The target is a bacterial UPF0033 domain-containing protein, and the binder is a nanobody.

Target sequence: MKVDRELDLRGEVCPFTFVKSKLIIEQMNIGEVLKVILDYYPSVENVPKSMKEEYQEVLAVKQIGENLWEVYIRKAR

Starting nanobody, with residues numbered straight along the chain: QVQLQESGGGLVQAGGSLRLSCAASGRTSGIALMGWFRQAPGKEREFVAAIFFISGSTKYVDSVKGRFTISRDNSKNTVYLEMNSLKPEDTAVYYCGAFALRRRPSGTDGIEEYWGQGTQVTVSS

Here is the predicted structure of the unmutated complex.
């Protein structure tokens, strides 16, 4: 999957994981993909949900290790 | 390099109103978001409200929706939190936060966080 921006949020918790993800998304061009790296499970639920409420496209939520996830978000709007 | 100064806290009766202010000074270019966070004794700091500078969008925690309003002044260096219909559970130290996007030497994005010292809001029944 093509990734245009990467944001490492390991060590971050809600609500900072969403707030920082949205801050980066707002800097991106429509069609670009952001990869967000998370190690806090409530953010794995919150970040995709909140991005969908912002009308962005959540392409994937992948667990890549113990307490380690990648969330892929395409800027749609 | 950013300093945040909160004001407007105090003691108020339940059902009352307060207006918090946060003035940013220093190297304020690059600030893309300012917001309010609160911490009650023995609890973790909780998100309250934010205003995103590029889109102008606002976000609120569910417990304050319809009661609190975040706004930004014309100078764009000051944000306000208008708090109405206050409840005892709103009692906390309210912190202003500012988030700036900075490019790192590697070319990756960095987010710098700046925090005020906090202002106490106490809501009595």
């Amino acid at each position: 999957m093509k990734v245009d921006r990467e944001l490492d949020l390991r060590g971050e918790v809600c609500p900072f994981t969403f707030v920082k993800s949205k801050l980066i998304i707002e800097q991106m061009n429509i069609g670009e993909v952001l990869k967000v790296i998370l190690d806090y499970y409530p953010s794995v639920e919150n970040v995709p949900k909140s991005m969908k409420e912002e009308y962005q496209e959540v392409l994937a939520v992948k667990q890549i290790g113990e307490n380690l996830w990648e969330v892929y978000i395409r800027k749609a709007r | 390099q950013v300093q945040l100064q909160e004001s407007g806290g105090g003691l108020v009766q339940a059902g009352g109103s307060l207006r918090l202010s946060c003035a940013a000074s220093g190297r304020t270019s690059g600030i893309a978001l300012m917001g309010w966070f609160r911490q009650a004794p023995g609890k973790e700091r909780e998100f309250v409200a934010a205003i995103f500078f590029i889109s102008g969008s606002t976000k609120y925690v569910d417990s304050v929706k319809g009661r609190f309003t975040i706004s930004r002044d014309n100078s764009k260096n000051t944000v306000y939190l208008e708090m109405n219909s206050l409840k005892p559970e709103d009692t906390a130290v309210y912190y202003c936060g500012a988030f700036a996007l900075r490019r790192r030497p590697s070319g990756t994005d960095g987010i710098e966080e700046y925090w005020g010292q906090g202002t106490q809001v106490t809501v009595s029944s």

Every structure and every outcome here is computed, so a "gain" or "loss" means a predicted change in binding, never a measured one.

Take I54 in CDR2 of the nanobody, a greasy, branched side chain. What happens if it becomes a large aromatic with a hydroxyl group, the edit I54Y?

Result: no real predicted gain or loss, so the starting design remains the best design so far. In that design, I54 packs against the target's Q27. In the variant, Y54 makes only light contact with the target's E26 and Q27. The extra aromatic surface finds little to rest on, which probably explains why it brings no advantage.

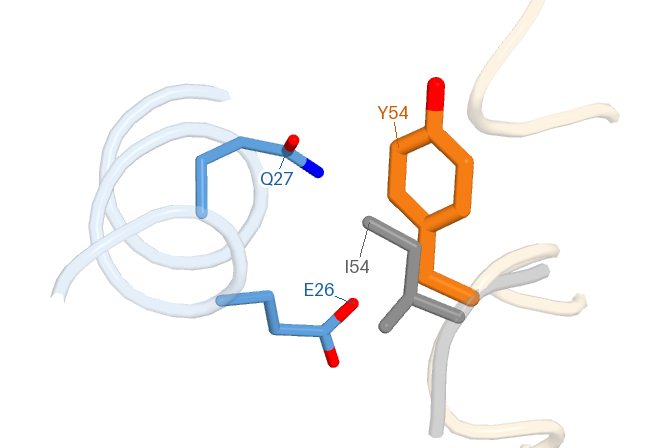
Close-up of I54Y, with the old side chain in gray, the new one in orange and the target's E26 and Q27 in blue. Only one of the repeated predictions is pictured each time, with dashes for its possible hydrogen bonds; some don't hold up in repeat predictions, and the text doesn't count them.

One step along CDR2 sits S55, small and polar. Suppose it becomes long and positively charged, the edit S55R. Does the interface care?

Result: the variant comes out level with the best design so far, which stays as it was. S55 hydrogen-bonds to the target's E26. The side chain of R55 still reaches that residue, but now bonds to its backbone, and it also lies near the target's K75, which carries the same positive charge. Elsewhere, the binder's F47 gains packing on the target's V19. A plausible reading is that the kept hydrogen bond and the new packing offset the unfavorable charge.

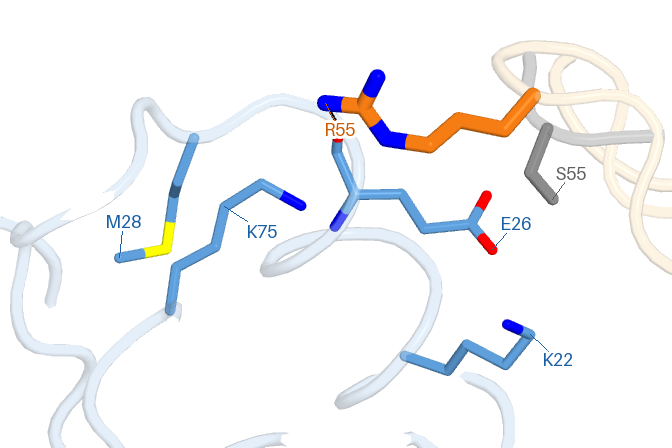
Close-up of S55R, with the target's K22, E26, M28 and K75 drawn.

Now two edits at once: S55H in CDR2 and I111Q in CDR3. The first puts a ring in place of a small hydroxyl side chain, and the second turns a greasy residue into a polar one. How does the pair fare?

Result: a large predicted loss, and the pair is not carried forward. In the best design so far, S55 hydrogen-bonds to the target's E26, while I111 packs against K20, L23 and I24 of the target. The model does not settle on a trustworthy placement for the variant, so its new contacts can't be described. Losing a greasy side chain beside L23 and I24 may well be costly, but the two edits came together and the blame can't be divided.

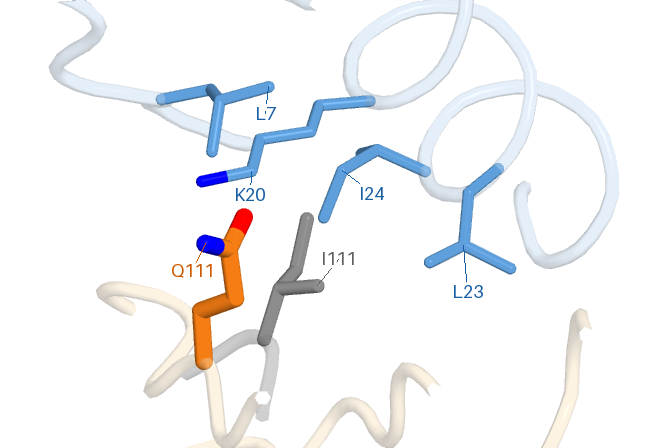
Close-up of I111Q, with the target's L7, K20, L23 and I24 drawn.

Another pair: A32V in CDR1, which adds a little bulk, and F52M in CDR2, which trades an aromatic ring for a flexible chain. Both new residues are still hydrophobic. Is that enough?

Result: it is not, and the predicted loss is large. The best design so far is unchanged. There, A32 packs on the target's L23, and F52 lies against the target's K22 and E26. The variant has no reliable predicted pose, so nobody can say which of these contacts survive. Either the added bulk at 32 or the missing ring at 52 could be responsible, and this variant doesn't tell them apart.

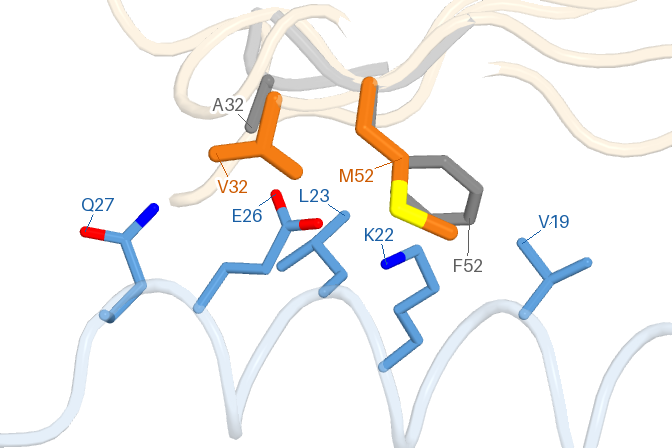
Close-up of F52M and A32V, the variant laid onto the earlier design's pose, with the target's V19, K22, L23, E26 and Q27 drawn.

Move to CDR3, where two acidic residues sit close together in the sequence. What if both lose their charge, through D109N and E113G?

Result: a plain predicted loss, so neither edit is kept. D109 forms a salt bridge with the target's R5 and packs on its I24. E113 forms a salt bridge with the target's K20 and packs on it too, although it also sits near the target's E12, a like charge. The variant's pose is too uncertain to read contacts from. Removing two negative charges that face positive partners is a reasonable explanation, but the variant can't show whether one of them matters more.

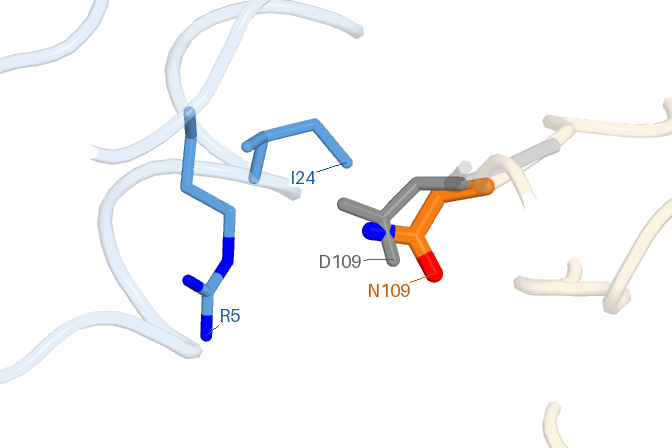
Close-up of D109N, with the target's R5 and I24 drawn.

Return to position 54 in CDR2. This time the isoleucine becomes polar, in the edit I54Q. Would you expect a different answer from the tyrosine's?

Result: again, no meaningful predicted change, and the best design so far stands. The packing of I54 on the target's Q27 is replaced by a hydrogen bond from Q54 to that same residue. Meanwhile, the binder's S57 loses its hydrogen bond to the target's K22. One polar contact appears and another goes, which fits a result that hardly moves.

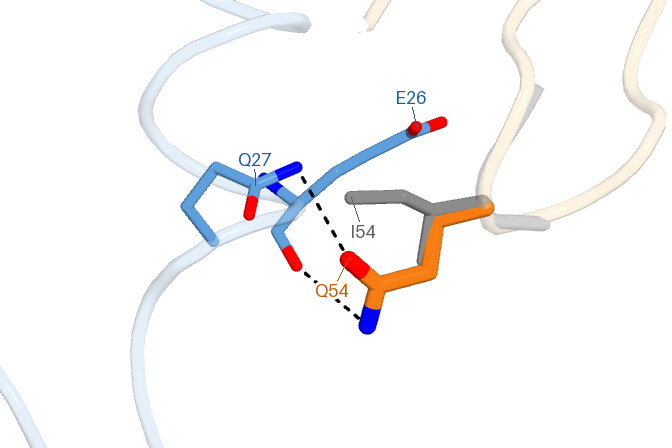
Close-up of I54Q, with the target's E26 and Q27 drawn.

Position 109 in CDR3 can also be examined alone. With D109Q, the side chain stays polar but gives up its negative charge. How much does that cost?

Result: essentially nothing in predicted binding, with no gain either, and D109 stays in place. The aspartate's salt bridge with the target's R5 and its packing on I24 both disappear, and Q109 holds no steady contact with the target. Since the prediction barely responds, that salt bridge probably contributes little overall, perhaps because pairing two charges means stripping water from both.

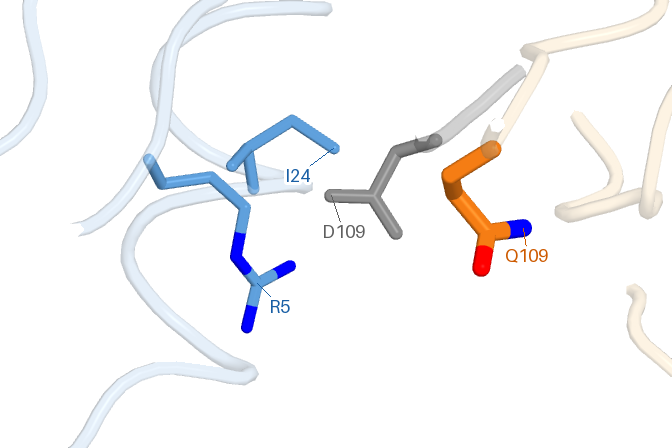
Close-up of D109Q, with the target's R5 and I24 drawn.

What if position 109 shrinks to a small methyl group, while position 54 is trimmed as well? The edits are I54V in CDR2 and D109A in CDR3.

Result: the pair ranks alongside the best design so far, which is retained. V54 only grazes the target's E26 and Q27, where I54 packed on Q27. A109 gives up the salt bridge with the target's R5 but still packs on I24. Neither change seems to matter much, though a small gain from one edit could be hiding a small loss from the other.

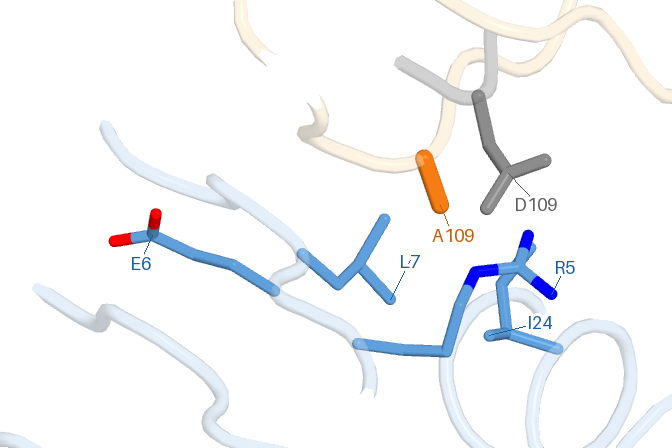
Close-up of D109A, with the target's R5, E6, L7 and I24 drawn.

In CDR1 there is a leucine at position 33. Replace it with a long, positively charged residue, the edit L33R. Can the interface make room?

Result: a large predicted loss, and L33 is kept. In the best design so far, L33 has only light contact with the target's V19 and L23, and the variant has no dependable pose to compare with it. Those two neighbors are both greasy, so the likely problem is a bulky charge placed where it has no suitable partner.

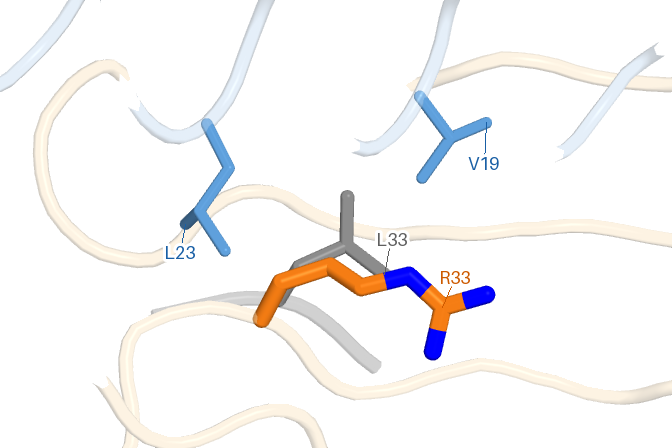
Close-up of L33R, with the target's V19 and L23 drawn.

Next, L101 in CDR3. The edit L101E swaps a hydrophobic side chain for a negatively charged one. Is that a sensible exchange here?

Result: a large predicted gain, so E101 is carried forward as part of the new best design so far. L101 packed on the target's L23 and Q27. E101 forms a salt bridge with the target's R5 and packs on I24 and Q27. The surroundings shift too: the binder's L33 now packs on the target's L23, and F47 and F52 both pack on V19. In exchange, A32 loses its packing on L23, K59 its salt bridge with the target's E54, and D109 its packing on I24. An acid meeting the positive R5 is the simplest explanation, probably helped by the rearranged greasy contacts.

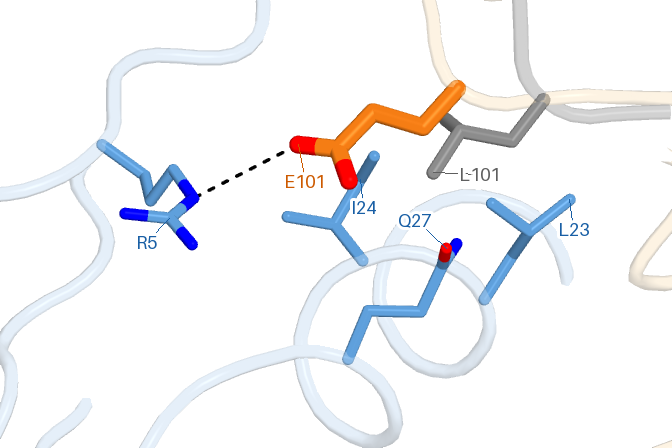
Close-up of L101E, with the target's R5, L23, I24 and Q27 drawn.

With E101 in place, position 109 can be asked about again. D109V removes the acid and puts in a compact, branched, greasy side chain. Does the answer differ from the earlier ones at this position?

Result: yes, there is a plain predicted gain, and V109 joins E101 in the best design so far. D109 had a salt bridge with the target's R5 and a hydrogen bond between its backbone and that of E6. The variant keeps the backbone bond, while V109 packs on R5, L7 and I24 of the target. Hydrophobic contact with L7 and I24 appears to be worth more than a second acid near R5, which E101 can already pair with.

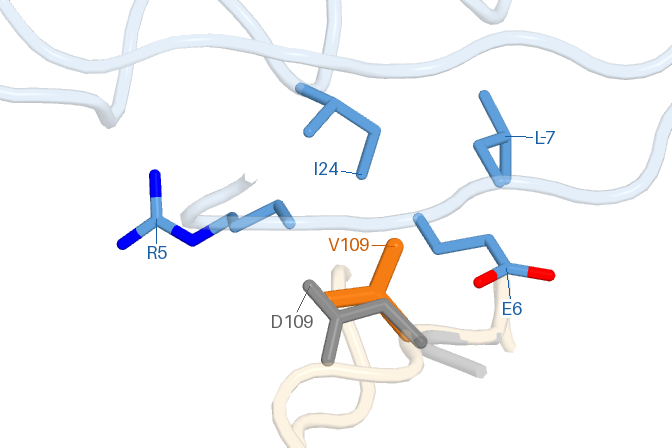
Close-up of D109V, with the target's R5, E6, L7 and I24 drawn.

E113, near the end of CDR3, has a positive residue of the target on one side and a negative one on the other. The edit E113H takes away its full negative charge. Relief or damage?

Result: damage, in the form of a large predicted loss, so E113 stays. It forms a salt bridge with the target's K20 while lying close to E12, a like charge. No believable pose emerges for the variant, so the fate of these contacts is unknown. Still, histidine can't offer K20 the negative partner that glutamate does, and this is the likeliest reason.

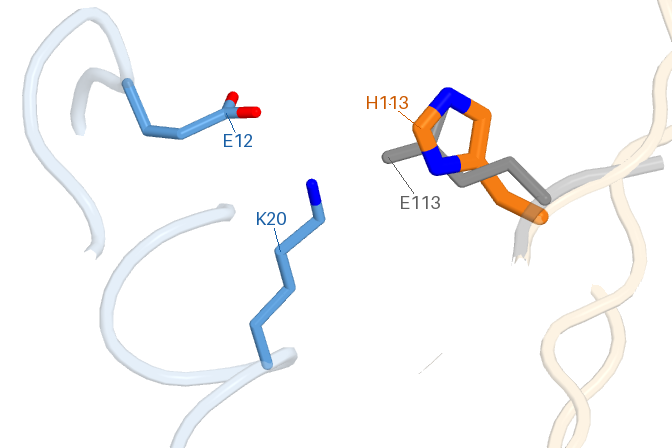
Close-up of E113H, the variant laid onto the earlier design's pose, with the target's E12 and K20 drawn.

Two edits in CDR2 come next: A50N, which makes a small residue larger and polar, and S55F, which puts a big aromatic in place of a small polar residue. What does the pair do?

Result: predicted binding drops sharply, and both original residues are kept. A50 lightly touches the target's V19, and S55 hydrogen-bonds to its E26. The variant's placement is not trustworthy, so the new contacts remain unknown. Both edits add bulk, which may be hard to fit, but the result belongs to the pair and not to either edit alone.

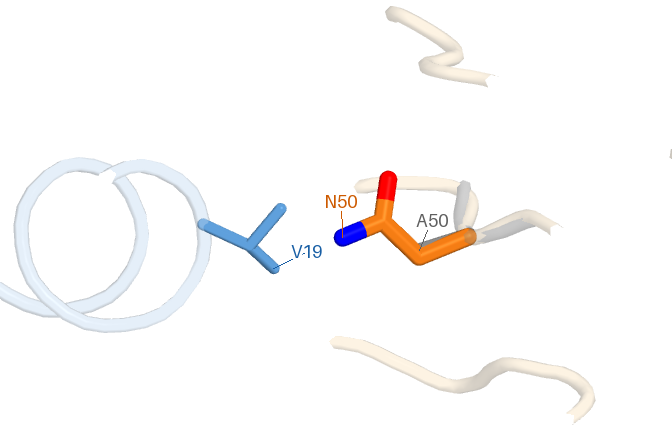
Close-up of A50N, the variant laid onto the earlier design's pose, with the target's V19 drawn.

Go back to L33 in CDR1 and try something gentler than arginine. L33Q is similar in size to leucine and uncharged, but polar. Is it tolerated?

Result: not well, since the variant shows a plain predicted loss and L33 remains. In the best design so far, L33 packs on the target's V19 and L23. Q33 merely brushes against both, and the binder's K59 also loses its packing on V19. A polar side chain facing two greasy ones is a poor match, which fits the outcome.

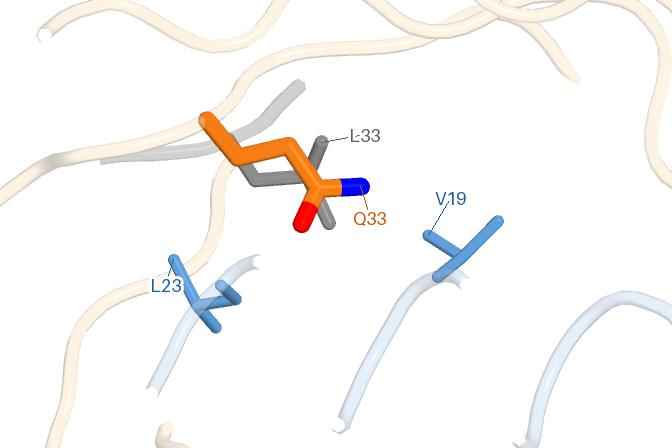
Close-up of L33Q, with the target's V19 and L23 drawn.

Now F99 in CDR3, an aromatic ring. What follows if it becomes a flexible, positively charged chain, the edit F99R?

Result: a large predicted loss, leaving the best design so far as it was. F99 packs on the target's F16, ring residue against ring residue. The variant has no well-defined pose. Arginine replaces a greasy aromatic surface with a charge, and next to F16 that is probably a bad trade.

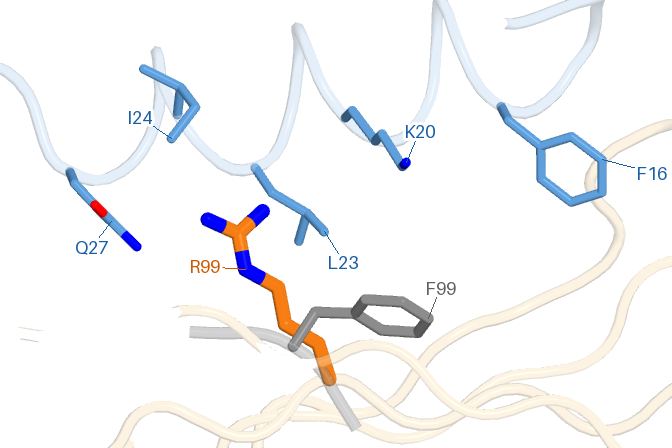
Close-up of F99R, with the target's F16, K20, L23, I24 and Q27 drawn.

Suppose the ring is kept at position 99 and only a hydroxyl group is added. Is F99Y close enough to the original?

Result: apparently not, as the prediction is a plain loss and F99 stays. Y99 gives up the packing on the target's F16 and only skims K20 and L23. The binder's F47 picks up packing on F16, yet this doesn't make up the difference. The added polar group likely sits poorly in a greasy setting.

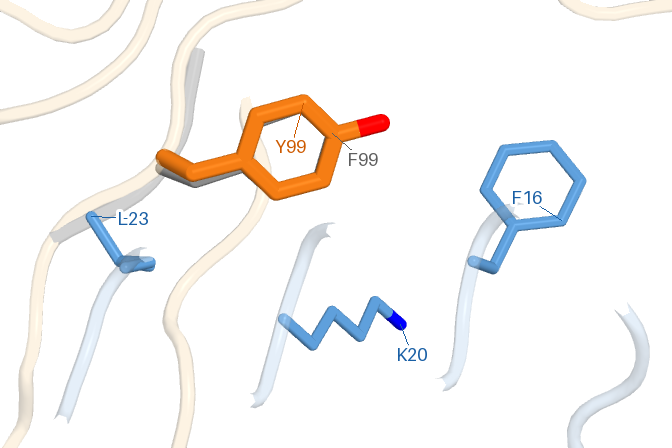
Close-up of F99Y, with the target's F16, K20 and L23 drawn.

One more pair: F52W in CDR2, a larger aromatic that can also hydrogen-bond, and G107S in CDR3, a small polar side chain where there was none. Together, do they help?

Result: they do, with a plain predicted gain, and both edits enter the best design so far. F52 packed on V19, K22, L23 and E26 of the target. W52 keeps V19, K22 and E26, gives up L23, and its side chain hydrogen-bonds to the backbone of V19. S107 preserves the backbone-to-backbone hydrogen bond that G107 made with the target's E6. S55 gains a hydrogen bond from its own backbone to E26, while S57 loses its bond to K22 and K59 its packing on V19. Tryptophan's added hydrogen bond is an attractive explanation, but G107S came along with it, so the credit stays shared.

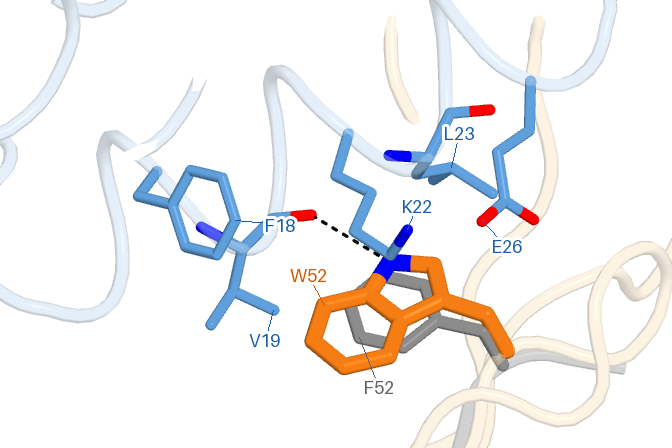
Close-up of F52W, with the target's F18, V19, K22, L23 and E26 drawn.

That variant is the overall best. It carries L101E, D109V, F52W and G107S, and its predicted gain over the starting design is large.

Sequence of the best design: QVQLQESGGGLVQAGGSLRLSCAASGRTSGIALMGWFRQAPGKEREFVAAIWFISGSTKYVDSVKGRFTISRDNSKNTVYLEMNSLKPEDTAVYYCGAFAERRRPSSTVGIEEYWGQGTQVTVSS

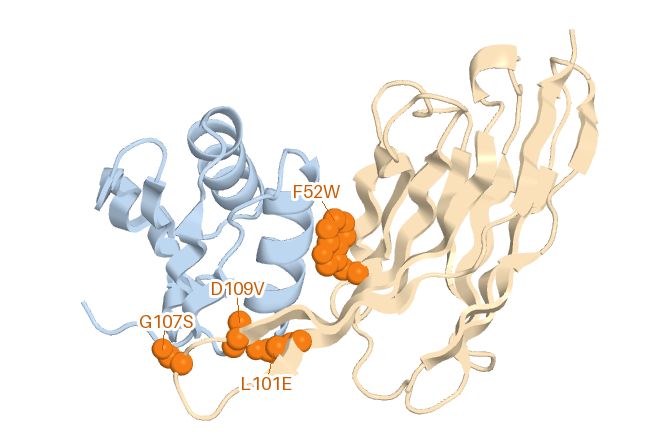
The whole complex, with the target in pale blue, the binder in pale orange and the side chains that differ from the start shown as orange spheres.

So what does this target want from a binder? The predictions favor a greasy center with well-placed acids around it. Position 33 wants a hydrophobic side chain against the target's V19 and L23: glutamine loses ground there, and arginine loses more. Position 99 wants a plain phenylalanine against F16, since even tyrosine is predicted to be worse. Position 111 probably wants to stay greasy beside L7, L23 and I24, though its only test came paired with S55H.

Charge pays where it meets its opposite. An acid at 101 suits the target's R5, and the glutamate at 113 suits K20; histidine there is predicted to be costly, and glycine was part of a losing pair. Position 109 is more forgiving. Glutamine leaves the prediction level, as does alanine when paired with I54V, but valine is favored once E101 is present.

In CDR2, a large aromatic at 52 looks right, with tryptophan promising but tested only alongside G107S. Position 55 accepts serine or arginine, while histidine and phenylalanine appeared only in losing pairs. Position 54 tolerates several side chains, so it is an unlikely place to look for large gains. Above all, the predictions advise against placing charged or polar groups against the target's F16, V19 and L23, and against removing the acid that faces K20.